# Designing a Minibinder Against Holo-[acyl-carrier-protein] Synthase

The target is holo-[acyl-carrier-protein] synthase from *Hydrogenibacillus*, an enzyme that activates acyl carrier protein by attaching a phosphopantetheine arm. The binder is a designed protein of 83 residues.

Target sequence: MIVGVGIDLVDQARLARLLERRPRFIERVLTPAERAALPAEGRRRLEFISGRFAAKEALAKAFGTGIGGRFSFQDISLLPGPGGRPAVRAEGDRLKAALGAPGDVRIHVAISHERSHTVAVAIVERWSSAPRLDIDMG

Starting binder sequence: DLYARDRLLLDEIENDLYAPDPEARLRYAAEKAREAAEKYGLTVDAEIERDADGNVVGTLTFRRPDGSVVTTDRKTYYVSSNQ

Folding the sequences together gives this model.
Amino acid sequence: MIVGVGIDLVDQARLARLLERRPRFIERVLTPAERAALPAEGRRRLEFISGRFAAKEALAKAFGTGIGGRFSFQDISLLPGPGGRPAVRAEGDRLKAALGAPGDVRIHVAISHERSHTVAVAIVERWSSAPRLDIDMG
Amino acid sequence: DLYARDRLLLDEIENDLYAPDPEARLRYAAEKAREAAEKYGLTVDAEIERDADGNVVGTLTFRRPDGSVVTTDRKTYYVSSNQ
């Protein structure tokens, strides 16, 4: 059963300007593992940063916690997975705490780059004999 | 701690990162939300309105096939000095 959904939208041109003015943005938003996979330059670099930022915002909404509550940018990595799709990896134990109840949880992330924007959608699915977690995004 | 640093970062970048036309942004987000949610059998209801102070308020409601609500994503864009 789907128990959480989040979406975020990022203007790529504004992000590019932000990166020029705030050099520590990348270190704050990307984990060490993500930074190791970061493209060196160009549009692929911008899309990589934009995609991870938007996806983490969407995930935080899907968990009902928001960034800075029980969820940090450093708690999760989106790394290349099968078929080139981003795979979600928990960094440490805080993602488990944000999920609340025990059970089988599946996280789906879709990232799209269209013209000048990046969209990320995050979906949290739970199934198991354990009690279901209902998430209110408020 | 990491939580406080993340909150401060988001507060500092809000105006720098997000487009100035919140109504157009909300419509585009709703379109993309419907496309993504449809794959999982969800529907999305989008409401865009203005509050008493003229702020733009966008609400996306995600529903399961049985009509029950999964979540409601509500965002207010506060009116600022001339755009």

The structures and the effects on binding described here are all computed; none was measured.

## The site

The target offers three kinds of surface. Its first strand, M1 to L9, is largely hydrophobic and lies near V119, V121 and I123. A helical patch combines greasy L18, F25 and F53 with basic R14, R21, R22 and R28. A loop from I67 to D75 adds exposed backbone and F71 and F73.

In the starting model, binder helix 1 covered the helical patch and the loop. Helix 2 crossed L9 and the strands beside it, while binder strands 2 and 3 lay near M1 to V5.

## Trial 1: R7→H and L9→V

Both edits were in helix 1 of the starting design. R7 hydrogen-bonded to the backbone of target G68, and L9 touched F25 and R28. The pair was predicted to be harmless, with no real change in rank, so the start remained the best design so far. H7 made no lasting contact and V9 kept only F25. Perhaps neither lost contact contributed much.

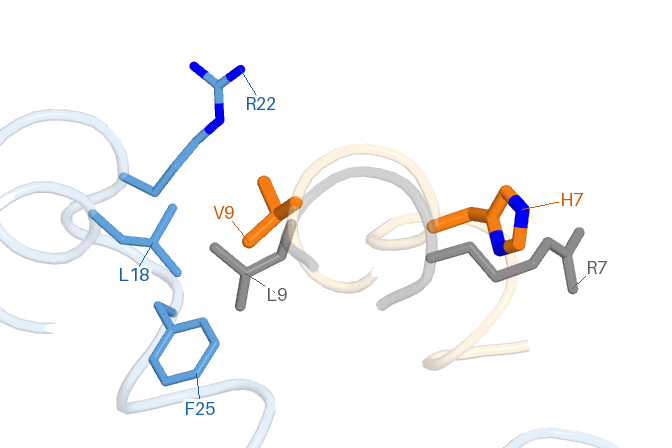
Binder edits L9→V and R7→H near target L18, R22 and F25, with the old binder laid onto the new pose; old side chains are gray, new ones orange and target residues blue. Dashes in these pictures mark polar contacts in a single prediction; the text counts only contacts that most of the models share.

## Trial 2: Y28→F

Y28, in helix 2, lay against target L9, H117 and V119 and hydrogen-bonded to E114. This edit to the starting design removed only its hydroxyl. The variant came out level in the prediction and was not carried forward. F28 still touched all four residues, which suggests that the aromatic ring mattered more than the hydrogen bond.

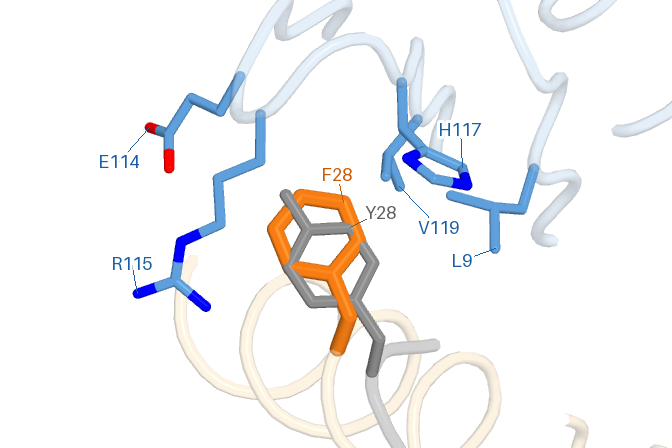
Binder edit Y28→F beside target L9, E114, R115, H117 and V119.

## Trial 3: I13→V

Helix 1 residue I13 sat among target L18, R22, F25 and F53. Shortening it in the starting design was predicted to be harmless, and the start stayed in place. V13 held on to L18 and R22 but no longer reached the two phenylalanines. A smaller hydrophobic side chain was apparently enough here.

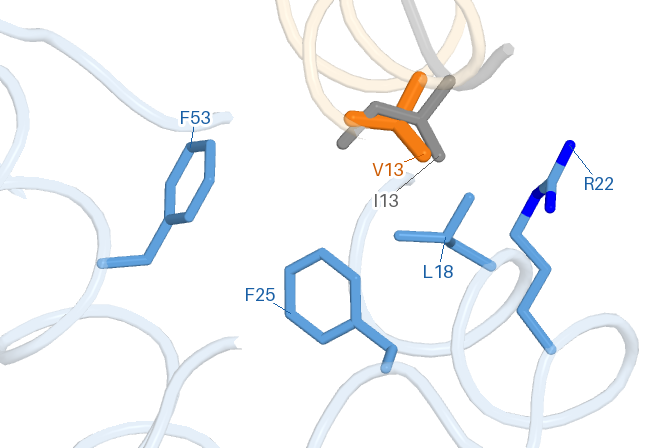
Binder edit I13→V beside target L18, R22, F25 and F53.

## Trial 4: L42→H and T72→S

L42, in a loop, rested against target I2; T72, in strand 3, had no lasting target contact. With both edits, the starting design ranked far lower, and neither was kept. The model no longer placed the binder with confidence, so no new contacts can be read. Putting a polar histidine beside I2 may have hurt, but the edits were not separated.

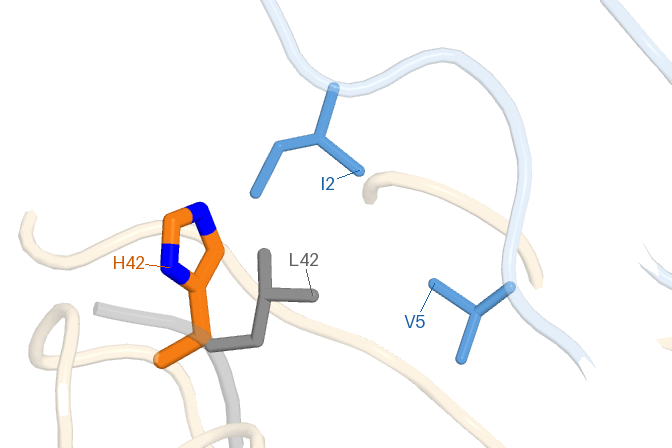
Binder edit L42→H near target I2 and V5, with the variant laid onto the earlier design's pose.

## Trial 5: D6→S and A33→W

In helix 1, D6 hydrogen-bonded to target S72 and to the backbone of F73, and also touched I67. In helix 2, A33 only grazed I7. The double variant of the start fell far behind in the prediction and was dropped. Its placement was too uncertain to show new contacts. Loss of the aspartate's charge and the bulk of tryptophan are both possible causes.

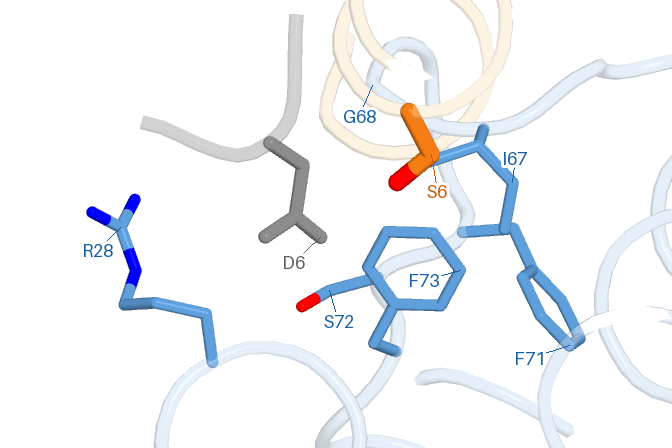
Binder edit D6→S near target R28, I67, G68, F71, S72 and F73, with the variant laid onto the earlier design's pose.

## Trial 6: D16→I and L42→A

D16, in helix 1, formed a salt bridge with target R21, and loop residue L42 again covered I2. Changing both in the starting design was predicted to be strongly harmful, so the start still stood. The binding pose was again unreliable. Isoleucine cannot pair with an arginine's charge, and alanine offers less hydrophobic surface, but the trial cannot apportion the damage.

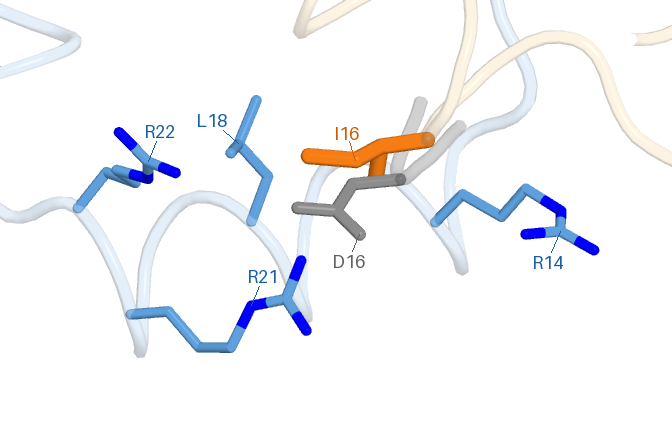
Binder edit D16→I near target R14, L18, R21 and R22.

## Trial 7: T71→N

T71, in strand 3, lay against target V5. The single edit to asparagine ranked higher than the start and became the best design so far. N71's side chain hydrogen-bonded to the backbone of V5, a likely reason for the gain. It came despite the loss of a few helix 1 contacts, including L9 with F25.

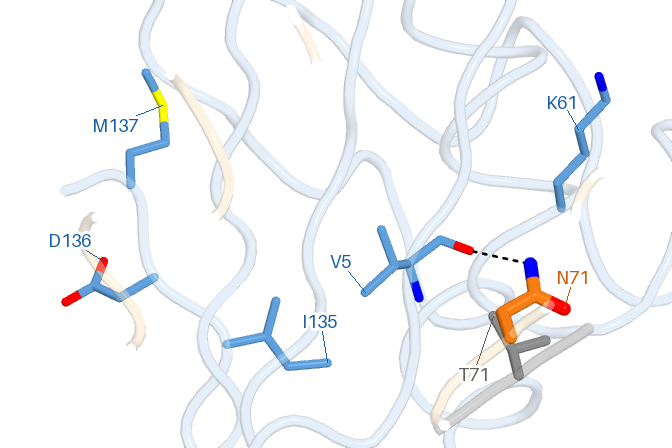
Binder edit T71→N near target V5, K61, I135, D136 and M137.

## Trial 8: R25→D and R64→Y

These edits were added to the design carrying N71. In helix 2, R25 touched target L9, paired with D11 and hydrogen-bonded to H117. In strand 2, R64 touched M1 and hydrogen-bonded to the backbone of I2. Together the changes were predicted to be helpful, and both were carried forward. D25 kept only L9, while Y64 kept the backbone bond and added contact with I2. An aromatic side chain plausibly suits M1 and I2, though this trial alone could not say which edit helped.

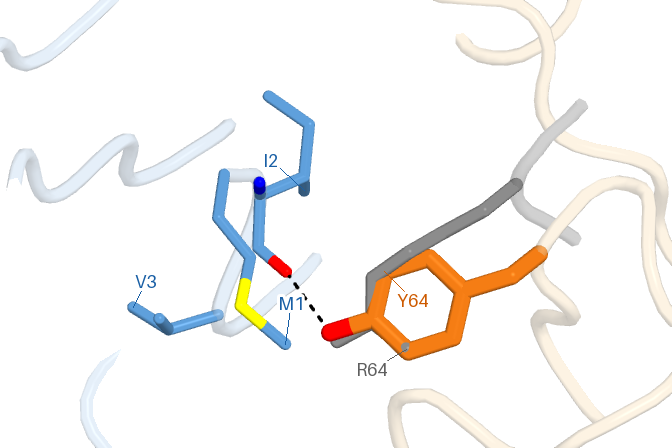
Binder edit R64→Y beside target M1, I2 and V3.

## Trial 9: L2→V

L2, near the start of helix 1, touched target Q74. Trimming it in the new best design left the predicted rank about where it was, and L2 was retained. V2 met S72 instead, and neighboring Y3 gained a hydrogen bond to R94. This edge of the site seemed tolerant of a small change in hydrophobic size.

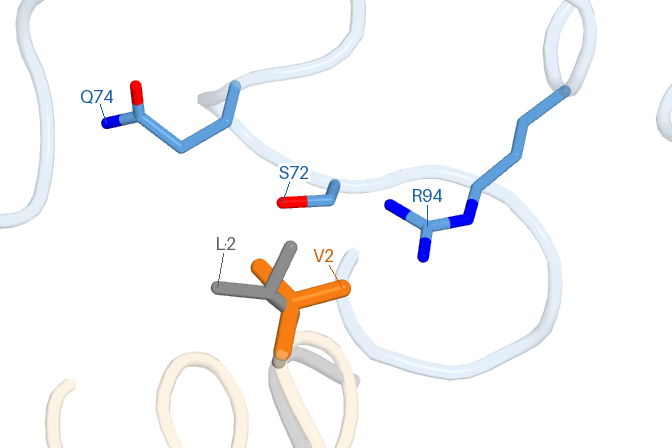
Binder edit L2→V near target S72, Q74 and R94.

## Trial 10: R5→F and R7→K

In helix 1, R5 lay against target R28 despite their like charges, and R7 hydrogen-bonded to the backbone of G68. Replacing both was predicted to be harmless but brought no gain, so the best design so far kept its arginines. Neither F5 nor K7 held a lasting contact. Relief from the R5–R28 repulsion may have offset what was lost.

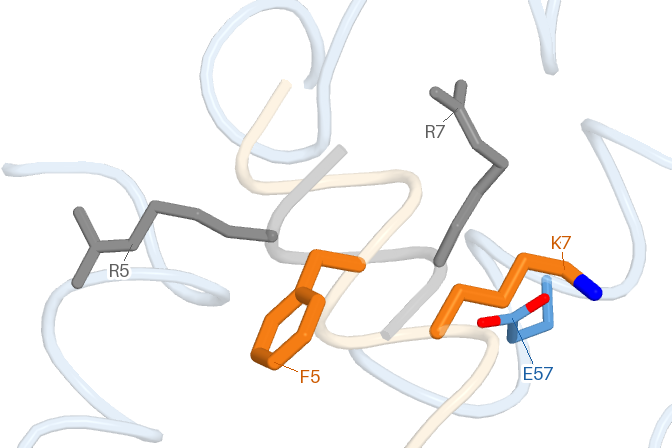
Binder edits R7→K and R5→F near target E57, with the old binder laid onto the new pose.

## Trial 11: L10→P

L10, in helix 1, was surrounded by target F53, E57, I67 and F73. Proline is usually disruptive within a helix, yet this variant came out about even with the best design so far, which was left unchanged. P10 lost all four contacts and the whole pose shifted. The contacts do not explain why the rank held.

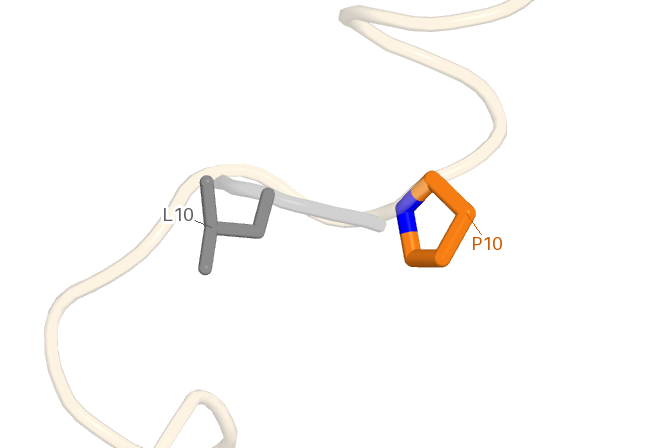
Binder edit L10→P, with the old binder laid onto the new pose and no target residue close enough to be drawn.

## Trial 12: Y40→F

In helix 2, Y40 touched target I2, H108 and I123. Removing its hydroxyl was predicted to make no clear difference, and Y40 stayed in the best design so far. F40 met the same three residues, so the ring, rather than the hydroxyl, probably did the work.

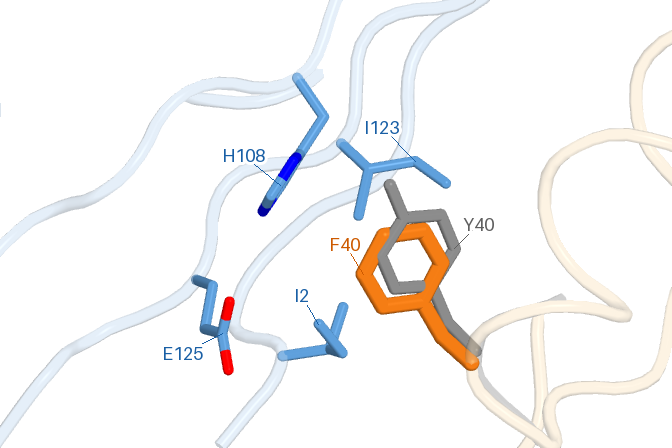
Binder edit Y40→F beside target I2, H108, I123 and E125.

## Trial 13: I13→W and V70→F

I13 again filled the space among target L18, R22, F25 and F53, while V70, in strand 3, touched I2, V3 and G4. Enlarging both side chains put the variant behind the best design so far, and neither edit was kept. W13 reached V10, R14 and L15 but lost R22 and F25; F70 added V5. More contacts did not mean a better rank, perhaps because one or both aromatics were too bulky.

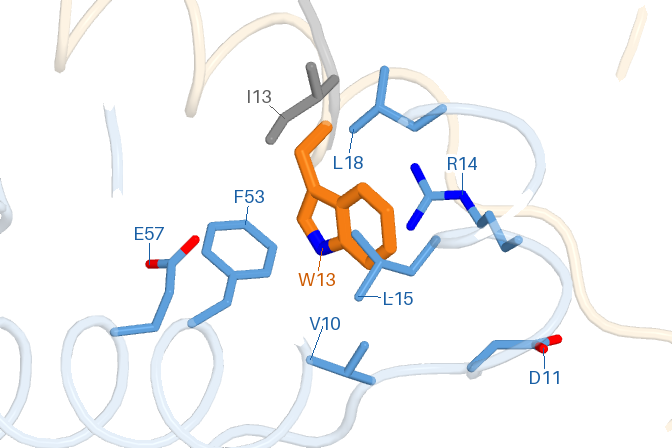
Binder edit I13→W near target V10, D11, R14, L15, L18, F53 and E57.

## Trial 14: F62→Y and V70→I

In strand 2, F62 lay against target V5, close to V70's contacts with I2, V3 and G4. The pair ranked level with the best design so far and was not adopted. Y62 still touched V5, and I70 kept I2 and V3 but not G4. Both replacements largely preserved the hydrophobic character, which may be why little changed.

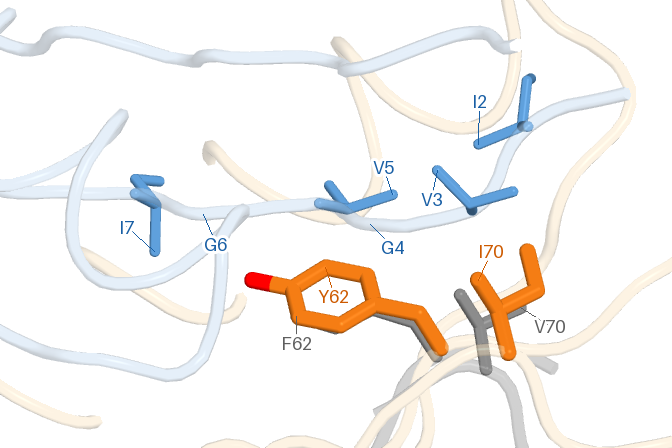
Binder edits V70→I and F62→Y near target I2, V3, G4, V5, G6 and I7.

## Trial 15: A29→M and K75→Y

A29, in helix 2, touched target I7; K75, in strand 3, had no lasting contact. With both changed, the design moved ahead in the prediction and became the new best. M29 reached D8 and L9, while Y75 touched I7 and K61 and hydrogen-bonded to the backbone of I7. Added hydrophobic and aromatic surface probably helped, but the edits' shares are unknown. The salt bridge from D73 to K61 was lost.

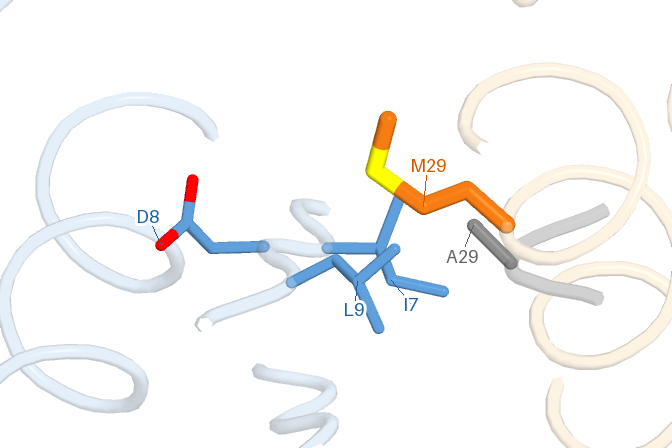
Binder edit A29→M beside target I7, D8 and L9.

## Trial 16: D25→R

This edit restored the starting residue at helix 2 position 25 within the newest best design, where D25 touched target L9. It was predicted to be harmful, so D25 stayed. R25 kept L9, formed a salt bridge with D8 and hydrogen-bonded to the backbone of L9. These added contacts do not explain the lower rank.

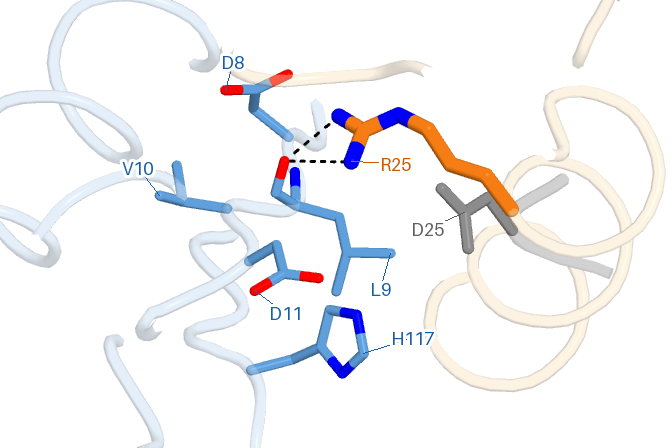
Binder edit D25→R near target D8, L9, V10, D11 and H117.

## The final design

The best design overall was the one from trial 15, carrying R25→D, A29→M, R64→Y, T71→N and K75→Y. It was predicted to rank far above the start, with a confidently modelled interface.

Final binder sequence: DLYARDRLLLDEIENDLYAPDPEADLRYMAEKAREAAEKYGLTVDAEIERDADGNVVGTLTFRYPDGSVVNTDRYTYYVSSNQ

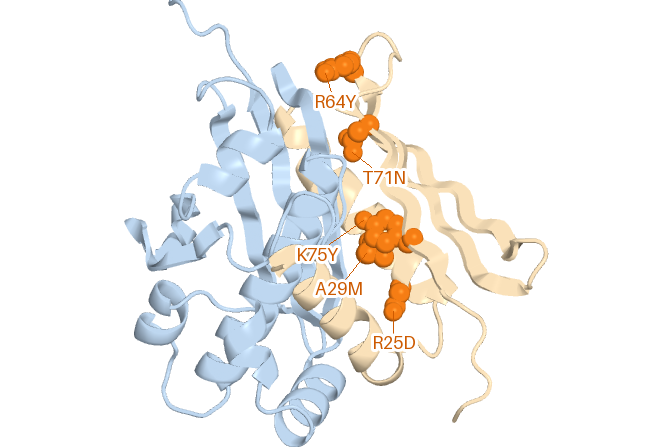
The whole final complex, with the target pale blue, the binder pale orange and the side chains that differ from the start shown as orange spheres.

## What this target wants from a binder

Along the target's first strand, the predictions favor hydrophobic or aromatic side chains that can also reach the backbone. N71 has the clearest support, having been tested alone. Y64, M29 and Y75 fit the pattern, but each arrived with a partner. At positions 28 and 40, an aromatic ring sufficed without its hydroxyl. Position 70 accepted valine or isoleucine; phenylalanine there is suspect, though it was tried only alongside W13.

On the helical patch, position 13 suits a modest aliphatic residue, with the same doubt about tryptophan. D6 and D16 are sensibly kept as acids facing polar and basic surface, and L42 as a hydrophobic cover for I2. Each was altered only in variants that ranked far lower, but never alone.

Positions 2, 5, 7, 9 and 10 tolerated the changes tried, so their contacts look less decisive. That is no general license for proline in helix 1, since the pose moved.

At position 25, the predictions favor aspartate over arginine in the final setting, even though arginine made more contacts. Avoid judging an edit by its contact list alone, and avoid adding bulk or removing charge without testing each change separately.